Redesigning a helical minibinder against a bacterial MOSC domain-containing protein

The starting design is a 72-residue minibinder that lays two helices against its target, a bacterial MOSC domain-containing protein. All structures and outcomes here are model predictions, and none has been checked by experiment.

Target sequence: MSKIIGLGIAKNSSQKIEEVSKAELIAGKGIIGDRHFHENNSVRSQITLIESENIDYYNNKFKTNYSYLDFRRNVVTKGIELNNLVGNKLSIGNIEIEGHDLCRPCKHLEETLNGKDIIKEFLRRGGLRCEILTSGTINLQDKITIL

Starting binder sequence: GLEDLTEQEIRDEAKEYYSIILQERLQEENASLLEEEFDDEEDFFEDMSDRAWEIIEENFDELLEEFKELNQ

Predicted starting complex, target first:
Amino acid sequence: MSKIIGLGIAKNSSQKIEEVSKAELIAGKGIIGDRHFHENNSVRSQITLIESENIDYYNNKFKTNYSYLDFRRNVVTKGIELNNLVGNKLSIGNIEIEGHDLCRPCKHLEETLNGKDIIKEFLRRGGLRCEILTSGTINLQDKITIL
Amino acid sequence: GLEDLTEQEIRDEAKEYYSIILQERLQEENASLLEEEFDDEEDFFEDMSDRAWEIIEENFDELLEEFKELNQ
């Protein structure tokens, strides 16, 4: 069963992602309290998702112990593959979102994590940038479904 | 050499190589914009990364051939 198992926000880029049990999403704008929330926001900057499996793979391969939110995406998923979902609509609980672009690995993230081969290992494992289509609340353990 | 790698592995190596170079170059070329046009440092780095990946994706055939020549 495909579900969300992590939720995080940060007020600004210098702050660590704070784990939350629920998040309020505003269509077209982002997550309330998150650094990328804006009144006139790009469809590629409103909410980001990453598969927990990609982080587990990295941790096992490199014998590291990163937490899921160290990768600074908002939503951590389990049981769904995100790479083929650009252009697809998804639901999280009762909220609809749409995939617009893959998250590409950033050199700065690699430096911040101080991890080996982060860029190479996340070329196709970096997650999905999404637009929020409907407003409402999502919660940890909400089902995520391809529409 | 590249002889022990699959085509997909070679493409991934090229993407890593150029992503690092282009992000660093764009960061240096646009360093003055950080304080003037970006809310914070991470937004700047993300924008430079996005620009780098756009260049890579738009020019990848040529970059891949250049990469292969460099690593014969």
């Amino acid at each position: 069963m495909s579900k969300i198992i992590g939720l995080g926000i940060a007020k600004n880029s210098s702050q660590k992602i704070e784990e939350v049990s629920k998040a309020e999403l505003i269509a077209g704008k982002g997550i309330i309290g998150d650094r990328h929330f804006h009144e006139n926001n790009s469809v590629r900057s409103q909410i980001t998702l990453i598969e927990s499996e990609n982080i587990d793979y990295y941790n096992n391969k490199f014998k590291t112990n990163y937490s899921y939110l160290d990768f600074r995406r908002n939503v951590v998923t389990k049981g769904i593959e995100l790479n083929n979902l650009v252009g697809n609509k998804l639901s999280i609980g009762n909220i609809e979102i749409e995939g617009h672009d893959l998250c590409r690995p950033c050199k700065h993230l690699e430096e911040t994590l101080n991890g080996k081969d982060i860029i190479k290992e996340f070329l196709r494992r970096g997650g999905l940038r999404c637009e929020i289509l409907t407003s409402g609340t999502i919660n940890l353990q909400d089902k995520i479904t391809i529409l | 050499g590249l002889e022990d790698l699959t085509e997909q592995e070679i493409r991934d190596e090229a993407k890593e190589y150029y992503s690092i170079i282009l992000q660093e170059r764009l960061q240096e070329e646009n360093a003055s914009l950080l304080e003037e046009e970006f809310d914070d440092e991470e937004d700047f780095f993300e924008d430079m990364s996005d620009r780098a990946w756009e260049i890579i994706e738009e020019n990848f055939d040529e970059l891949l051939e250049e990469f292969k020549e460099l690593n014969q």

Helix 1 of the binder runs past the target's Lys107, Ile119, Lys120, Leu123 and Arg124. Helix 2 covers the target's Arg104, Pro105, Cys106 and His108 and reaches Ser13, His36, Arg72 and Arg129. The site is largely loops and rich in basic residues, several of which pair with binder carboxylates. Each trial alters the parent, meaning the best design so far.

Trial 1. S19D+F45T changes the binder's Ser19, which grazes the target's Ile119 from helix 1, and Phe45, which rests against the target's His108 from helix 2. From what the model says, the pair likely diminishes binding severely. The variant cannot be placed reliably, so there are no new contacts to read. A carboxylate beside a hydrophobic isoleucine may be costly, as may replacing a broad ring with a small, β-branched threonine. The parent stays.

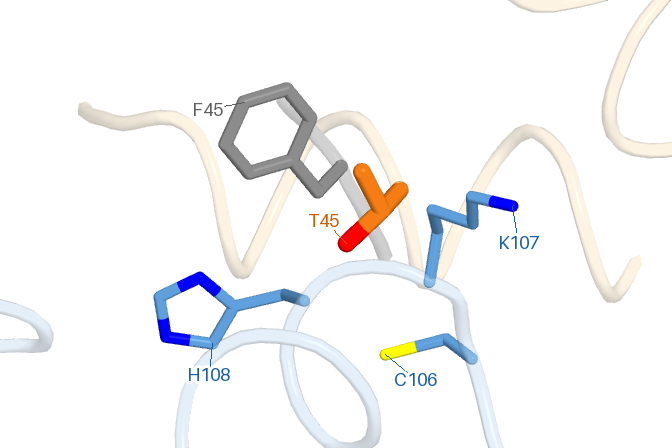
F45T near the target's Cys106, Lys107 and His108, with the old side chain gray, the new one orange and target residues blue. In every panel, a dashed line is a polar contact in that particular model; a bond that most other predictions lack is treated as absent in the text.

Trial 2. D43S+D50T replaces two acids on helix 2. Asp43 lies at the fringe of the target's Ser13 and His36, while Asp50 forms a salt bridge with the target's Arg129. For this variant, the predicted affinity declines. Ser43 only skims His36, and Thr50 brushes the target's Arg44 with no bridge to Arg129. The lost ion pair is a plausible cause, though both changes remove negative charge facing a basic surface. Neither is kept.

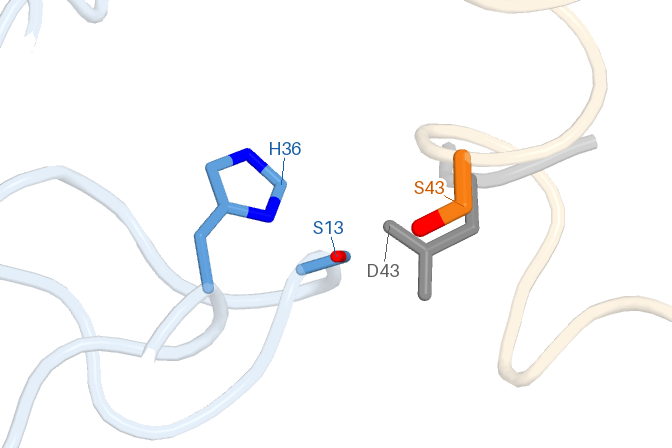
D43S beside the target's Ser13 and His36.

Trial 3. E16R+E42D alters an acid on each helix. Glu16 lies against the target's Ile119 and Lys120 and hydrogen-bonds to the Lys120 backbone, but also sits near the like-charged Asp117. Glu42 touches the target's Ser13 and pairs with Arg72. With these changes, the binder likely ranks far below the parent, and the model finds no dependable arrangement for the complex. Arginine at 16 would put a bulky cation beside Lys120, and the shorter Asp42 might not reach its partners. Both are discarded.

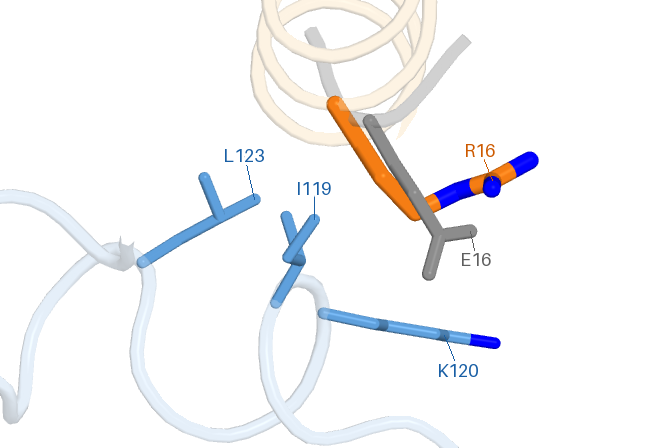
E16R with the target's Ile119, Lys120 and Leu123.

Trial 4. In D12Y+F45N, the binder gives up Asp12, which contacts the target's Leu123 and bridges to Arg124, along with the Phe45 ring against His108. The model suggests that binding is greatly diminished. It yields no trustworthy complex to inspect. Tyrosine cannot supply the charge that Arg124 pairs with, and asparagine offers His108 much less surface, so either could be responsible. The parent is unchanged.

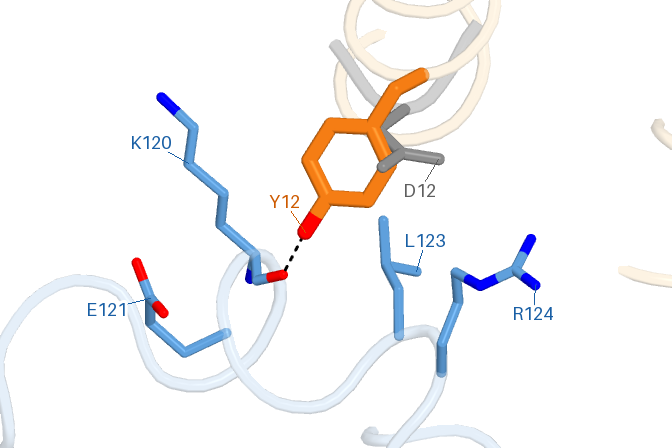
D12Y among the target's Lys120, Glu121, Leu123 and Arg124.

Trial 5. E16A+F45H trims Glu16, with its contacts to the target's Ile119 and Lys120 and its proximity to Asp117, and swaps the ring that meets His108. For this variant, the modelled affinity holds about steady. Ala16 still touches Lys120, losing the backbone hydrogen bond and Ile119 contact but also the like-charge encounter. His45 still leans on His108. Both changes may be tolerated, or a gain from one may offset a loss from the other. The parent is retained.

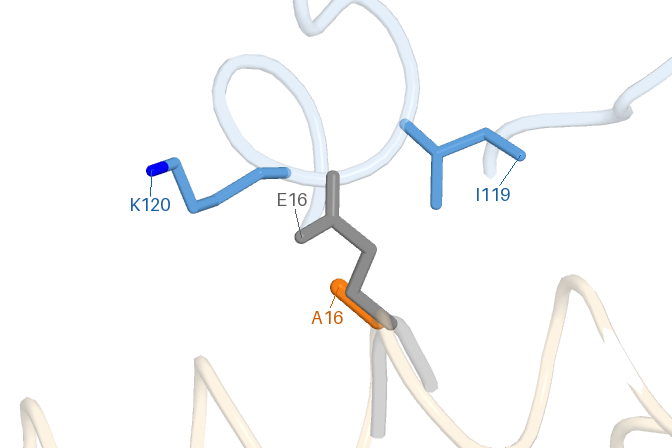
E16A next to the target's Ile119 and Lys120.

Trial 6. E42R+E57M removes two salt bridges from helix 2, Glu42 to the target's Arg72 and Glu57 to its Arg104. With this pair, the binder likely ranks alongside the parent. Arg42 comes close to the like-charged Arg72, but hydrogen-bonds to the target's Thr112 and Ser13 backbone and reaches His108. Met57 lies against Arg104. Nearby contacts rearrange, with the binder's Asp40 engaging the target's Ser14 and Glu46 losing its hydrogen bond to His36. The new contacts may compensate for the missing ion pairs. The changes are not carried forward.

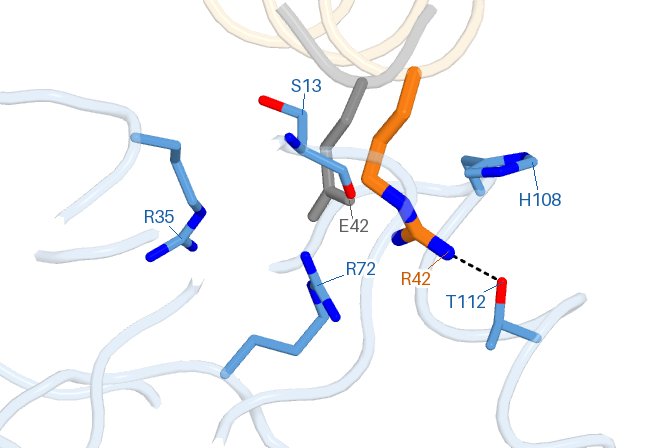
E42R amid the target's Ser13, Arg35, Arg72, His108 and Thr112.

Trial 7. E16A+E57D again trims Glu16 beside the target's Asp117, Ile119 and Lys120, and shortens Glu57, the partner of Arg104. From what the model says, the combination likely enhances binding. Ala16 keeps its contact with Lys120, and Asp57 keeps the salt bridge. The binder's Gln23 and Ser49 gain hydrogen bonds to the target's Pro105 backbone, while Glu46 loses its bond to His36. Relief of repulsion from Asp117 and a closer fit around Pro105 may both help, but E16A gave no net gain in trial 5, so it cannot take the credit alone. This variant becomes the parent.

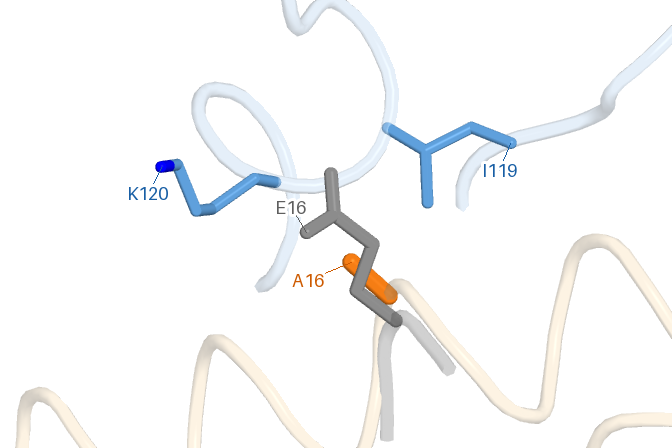
E16A facing the target's Ile119 and Lys120.

Trial 8. S19A+W53F changes Ser19, at the edge of the target's Pro105 and Ile119, and Trp53. The tryptophan covers the target's Arg104, Pro105, Ile119 and Leu123 and hydrogen-bonds to the Pro105 backbone. For this variant, the predicted affinity improves. Phe53 retains Arg104, Pro105 and Leu123 without the hydrogen bond, and Ala19 just reaches Ile119. A smaller ring may fit this largely nonpolar patch more comfortably, and alanine favors a helix more than serine does, though the contacts alone do not explain the gain. Both changes enter the parent.

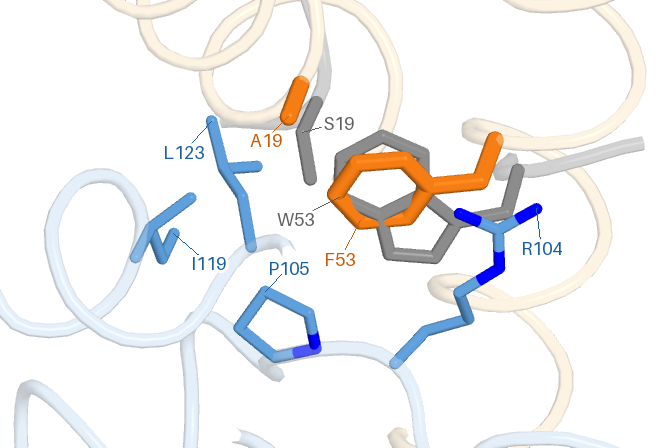
W53F and S19A with the target's Arg104, Pro105, Ile119 and Leu123.

Trial 9. A16G+F53L removes the methyl group that touches the target's Lys120 and replaces the ring lying over Arg104, Pro105 and Leu123. With these changes, the binder likely ranks far below the parent. The model cannot settle on a binding position. Glycine may loosen helix 1, and leucine lacks the flat face that an aromatic ring presents to proline and arginine. The trial does not separate these effects, and the parent stays.

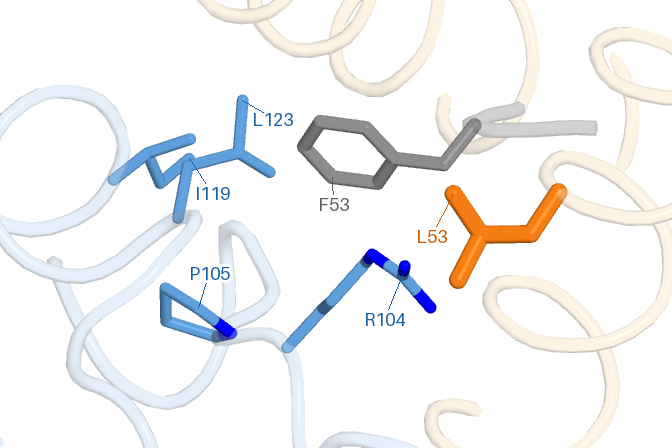
F53L beside the target's Arg104, Pro105, Ile119 and Leu123.

Trial 10. D40T+E46F changes Asp40, a binder loop residue against the target's Ser13, and Glu46, now only loosely near the target's His36, Cys106 and Arg129. The model indicates that the pair likely diminishes binding. Thr40 hydrogen-bonds to Ser13 and Phe46 settles against Cys106, so the local contacts look richer and do not account for the decline. Losing negative charge near a basic site is one possibility. Neither change is kept.

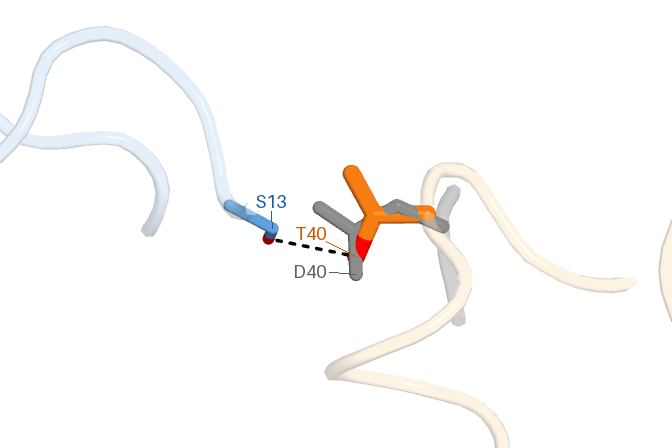
D40T next to the target's Ser13.

Trial 11. F45H+E46Y alters neighbors on helix 2, Phe45 against the target's His108 and Glu46 on the margins of His36, Cys106 and Arg129. For this variant, the computed affinity declines. His45 holds the His108 contact, and Tyr46 meets Cys106. Both aromatics tried at 46 now appear in weaker predicted binders, which hints that an acid suits this spot better, although each came with another change. The parent is retained.

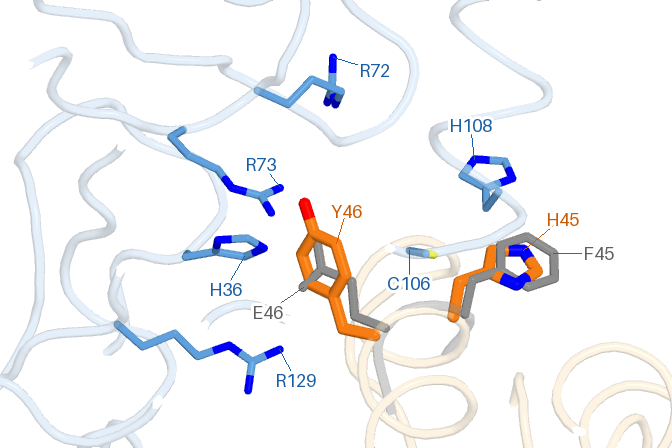
E46Y and F45H among the target's His36, Arg72, Arg73, Cys106, His108 and Arg129.

Trial 12. D12Q+F45N puts amides in place of Asp12, which meets the target's Leu123 and Arg124, and Phe45, which meets His108. With this pair, the binder likely ranks below the parent. Gln12 loses the salt bridge and only grazes Lys120 and Leu123, while Asn45 touches and hydrogen-bonds to His108. That bond apparently cannot make up for losing both the ion pair and the ring. The drop is milder than in trial 4, but the parent differs too. Both changes are dropped.

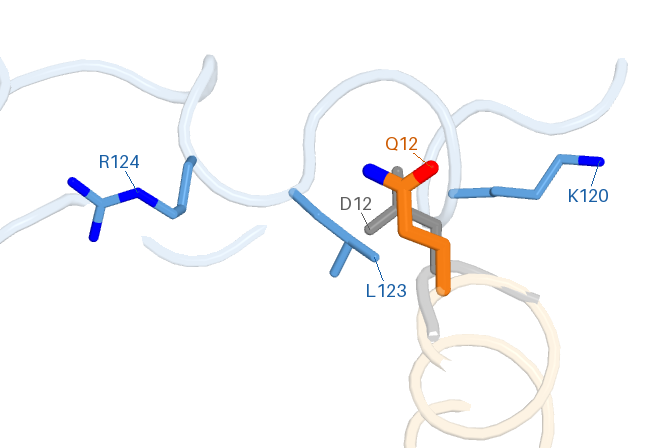
D12Q with the target's Lys120, Leu123 and Arg124.

Trial 13. Q8R+E13A changes two helix 1 residues, Gln8, just within reach of the target's Arg124, and Glu13, salt-bridged to its Lys120. From what the model says, the pair likely has no appreciable effect on binding. Arg8 brings a like charge near Arg124, and Ala13 has only slight contact with Lys120. Both look unfavorable, so these positions may be exposed enough for water to screen their charges. The parent stays.

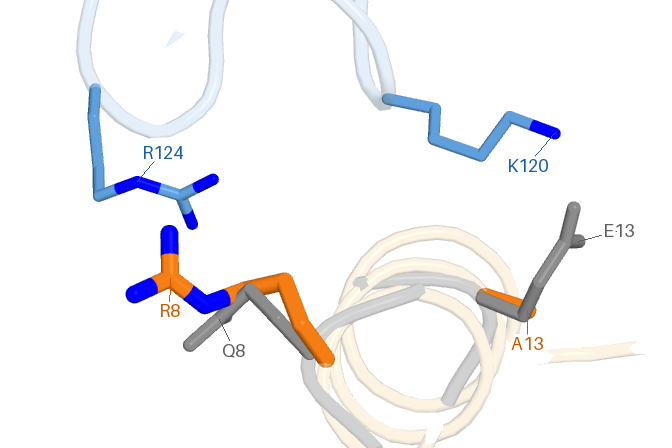
E13A and Q8R near the target's Lys120 and Arg124.

Trial 14. I20S+S49A changes Ile20, which lies against the target's Lys107 from helix 1, and Ser49, which touches Cys106 and hydrogen-bonds to the Pro105 backbone from helix 2. For this variant, the predicted affinity improves. Ser20 hydrogen-bonds to Lys107, and Ala49 keeps the Cys106 contact without the backbone bond. A small polar group may suit the lysine better than isoleucine does, while alanine offers the cysteine a compact, helix-friendly surface. Their separate shares are unknown, and both pass into the parent.

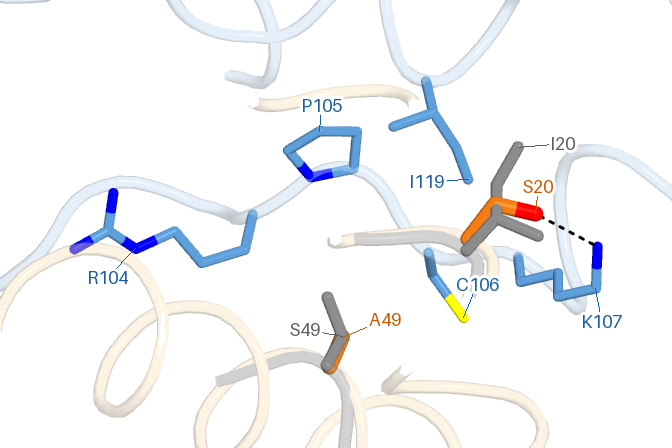
S49A and I20S with the target's Arg104, Pro105, Cys106, Lys107 and Ile119.

Trial 15. E42Y+D43N neutralizes adjacent acids. In the current parent, Glu42 touches the target's Ser13 and bridges to Arg35 and Arg72, and Asp43 hydrogen-bonds to His36. With these changes, the binder likely ranks below the parent. Asn43 preserves its hydrogen bond, while Tyr42 rests against Arg72 and His108 without either salt bridge. Tyrosine may lack the compensating hydrogen bonds that arginine found in trial 6, and the lost charge at 43 could also matter. Neither is adopted.

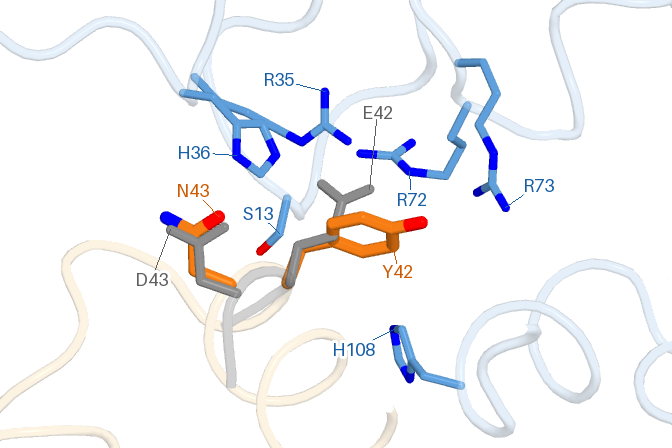
E42Y and D43N amid the target's Ser13, Arg35, His36, Arg72, Arg73 and His108.

Trial 16. E24Q+F53E changes Glu24, which contacts the target's Lys107, and Phe53, which spans Arg104, Pro105 and Leu123. The model predicts that binding is sharply diminished. Gln24 still meets Lys107. Glu53 forms a salt bridge with Arg104 but leaves Pro105 and Leu123. The binder's Asp50 also pairs with Arg104, while Asp57 loses that bridge and Asp12 loses Leu123. Together with trial 9, this suggests that position 53 needs an aromatic face, which an ion pair cannot replace. The parent is unchanged.

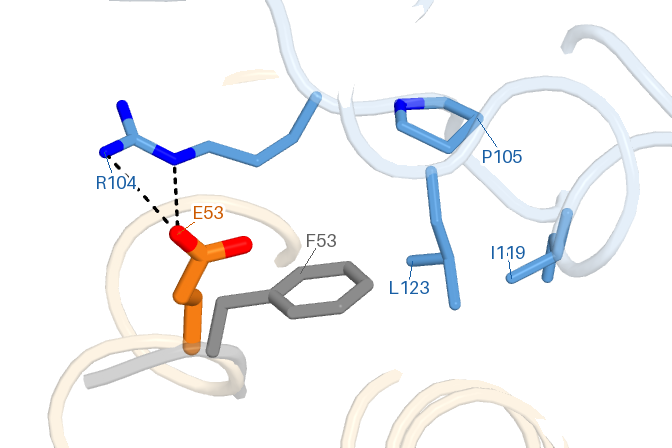
F53E beside the target's Arg104, Pro105, Ile119 and Leu123.

Trial 17. E42S+F45K replaces Glu42, with its contacts to the target's Ser13, Arg35 and Arg72, and Phe45 against His108. For this variant, the modelled affinity declines. Ser42 makes only glancing contacts, while Lys45 lies along His108. The binder's Glu46 picks up a bridge to Arg35, and Glu24 loses contact with Lys107. Serine is probably too short to replace the lost interactions, and lysine adds positive charge to an already basic neighborhood. Neither is kept.

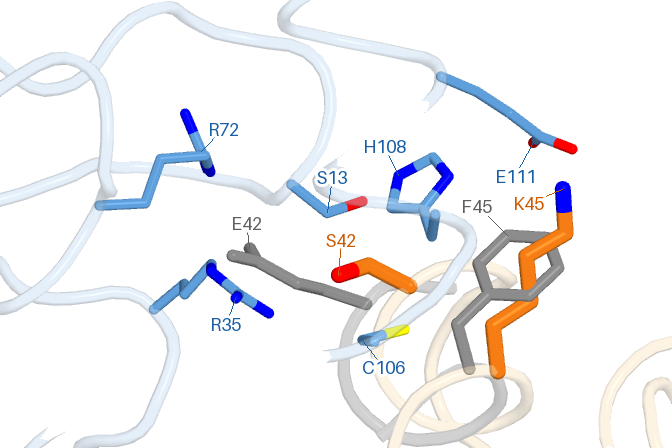
E42S and F45K among the target's Ser13, Arg35, Arg72, Cys106, His108 and Glu111.

The best design overall comes from trial 14 and carries E16A+S19A+I20S+S49A+W53F+E57D. It is predicted to bind far better than the starting design, with a confidently modelled interface.

Final binder sequence: GLEDLTEQEIRDEAKAYYASILQERLQEENASLLEEEFDDEEDFFEDMADRAFEIIDENFDELLEEFKELNQ

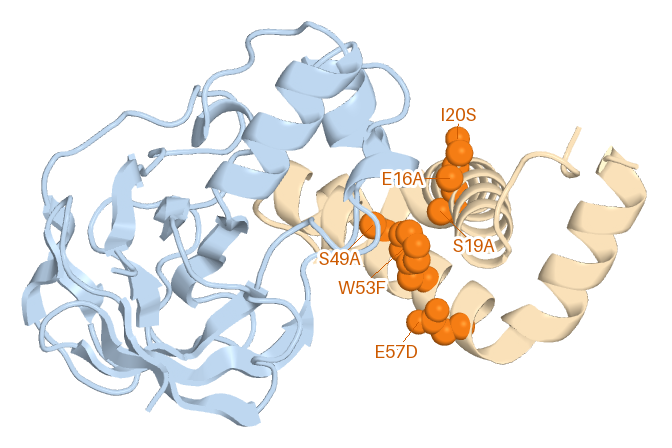
The whole final complex, with the target pale blue, the binder pale orange and the side chains that differ from the start as orange spheres.

Because changes came in pairs, the preferences of single positions remain inferences. At the center, the predictions favor aromatic binder residues: Phe53 over the target's Arg104, Pro105 and Leu123, and Phe45 against His108. Around them they favor small side chains, with alanine at 16, 19 and 49 and serine at 20 to hydrogen-bond with the target's Lys107. The binder's Gln23, never varied, hydrogen-bonds to the backbone of Pro105 and Lys107.

Around this center, the predictions favor acids facing the target's arginines: Asp12 for Arg124, Glu42 for Arg35 and Arg72, Asp50 for Arg44 and Arg129, and Asp57 for Arg104. Not every bridge seems essential, since variants lacking those at 13, or at 42 and 57, held level. The predictions argue against leucine or glutamate at 53, threonine, asparagine or lysine at 45, glycine or arginine at 16, aspartate at 19, aromatics at 46, and neutral residues at 12 or 50.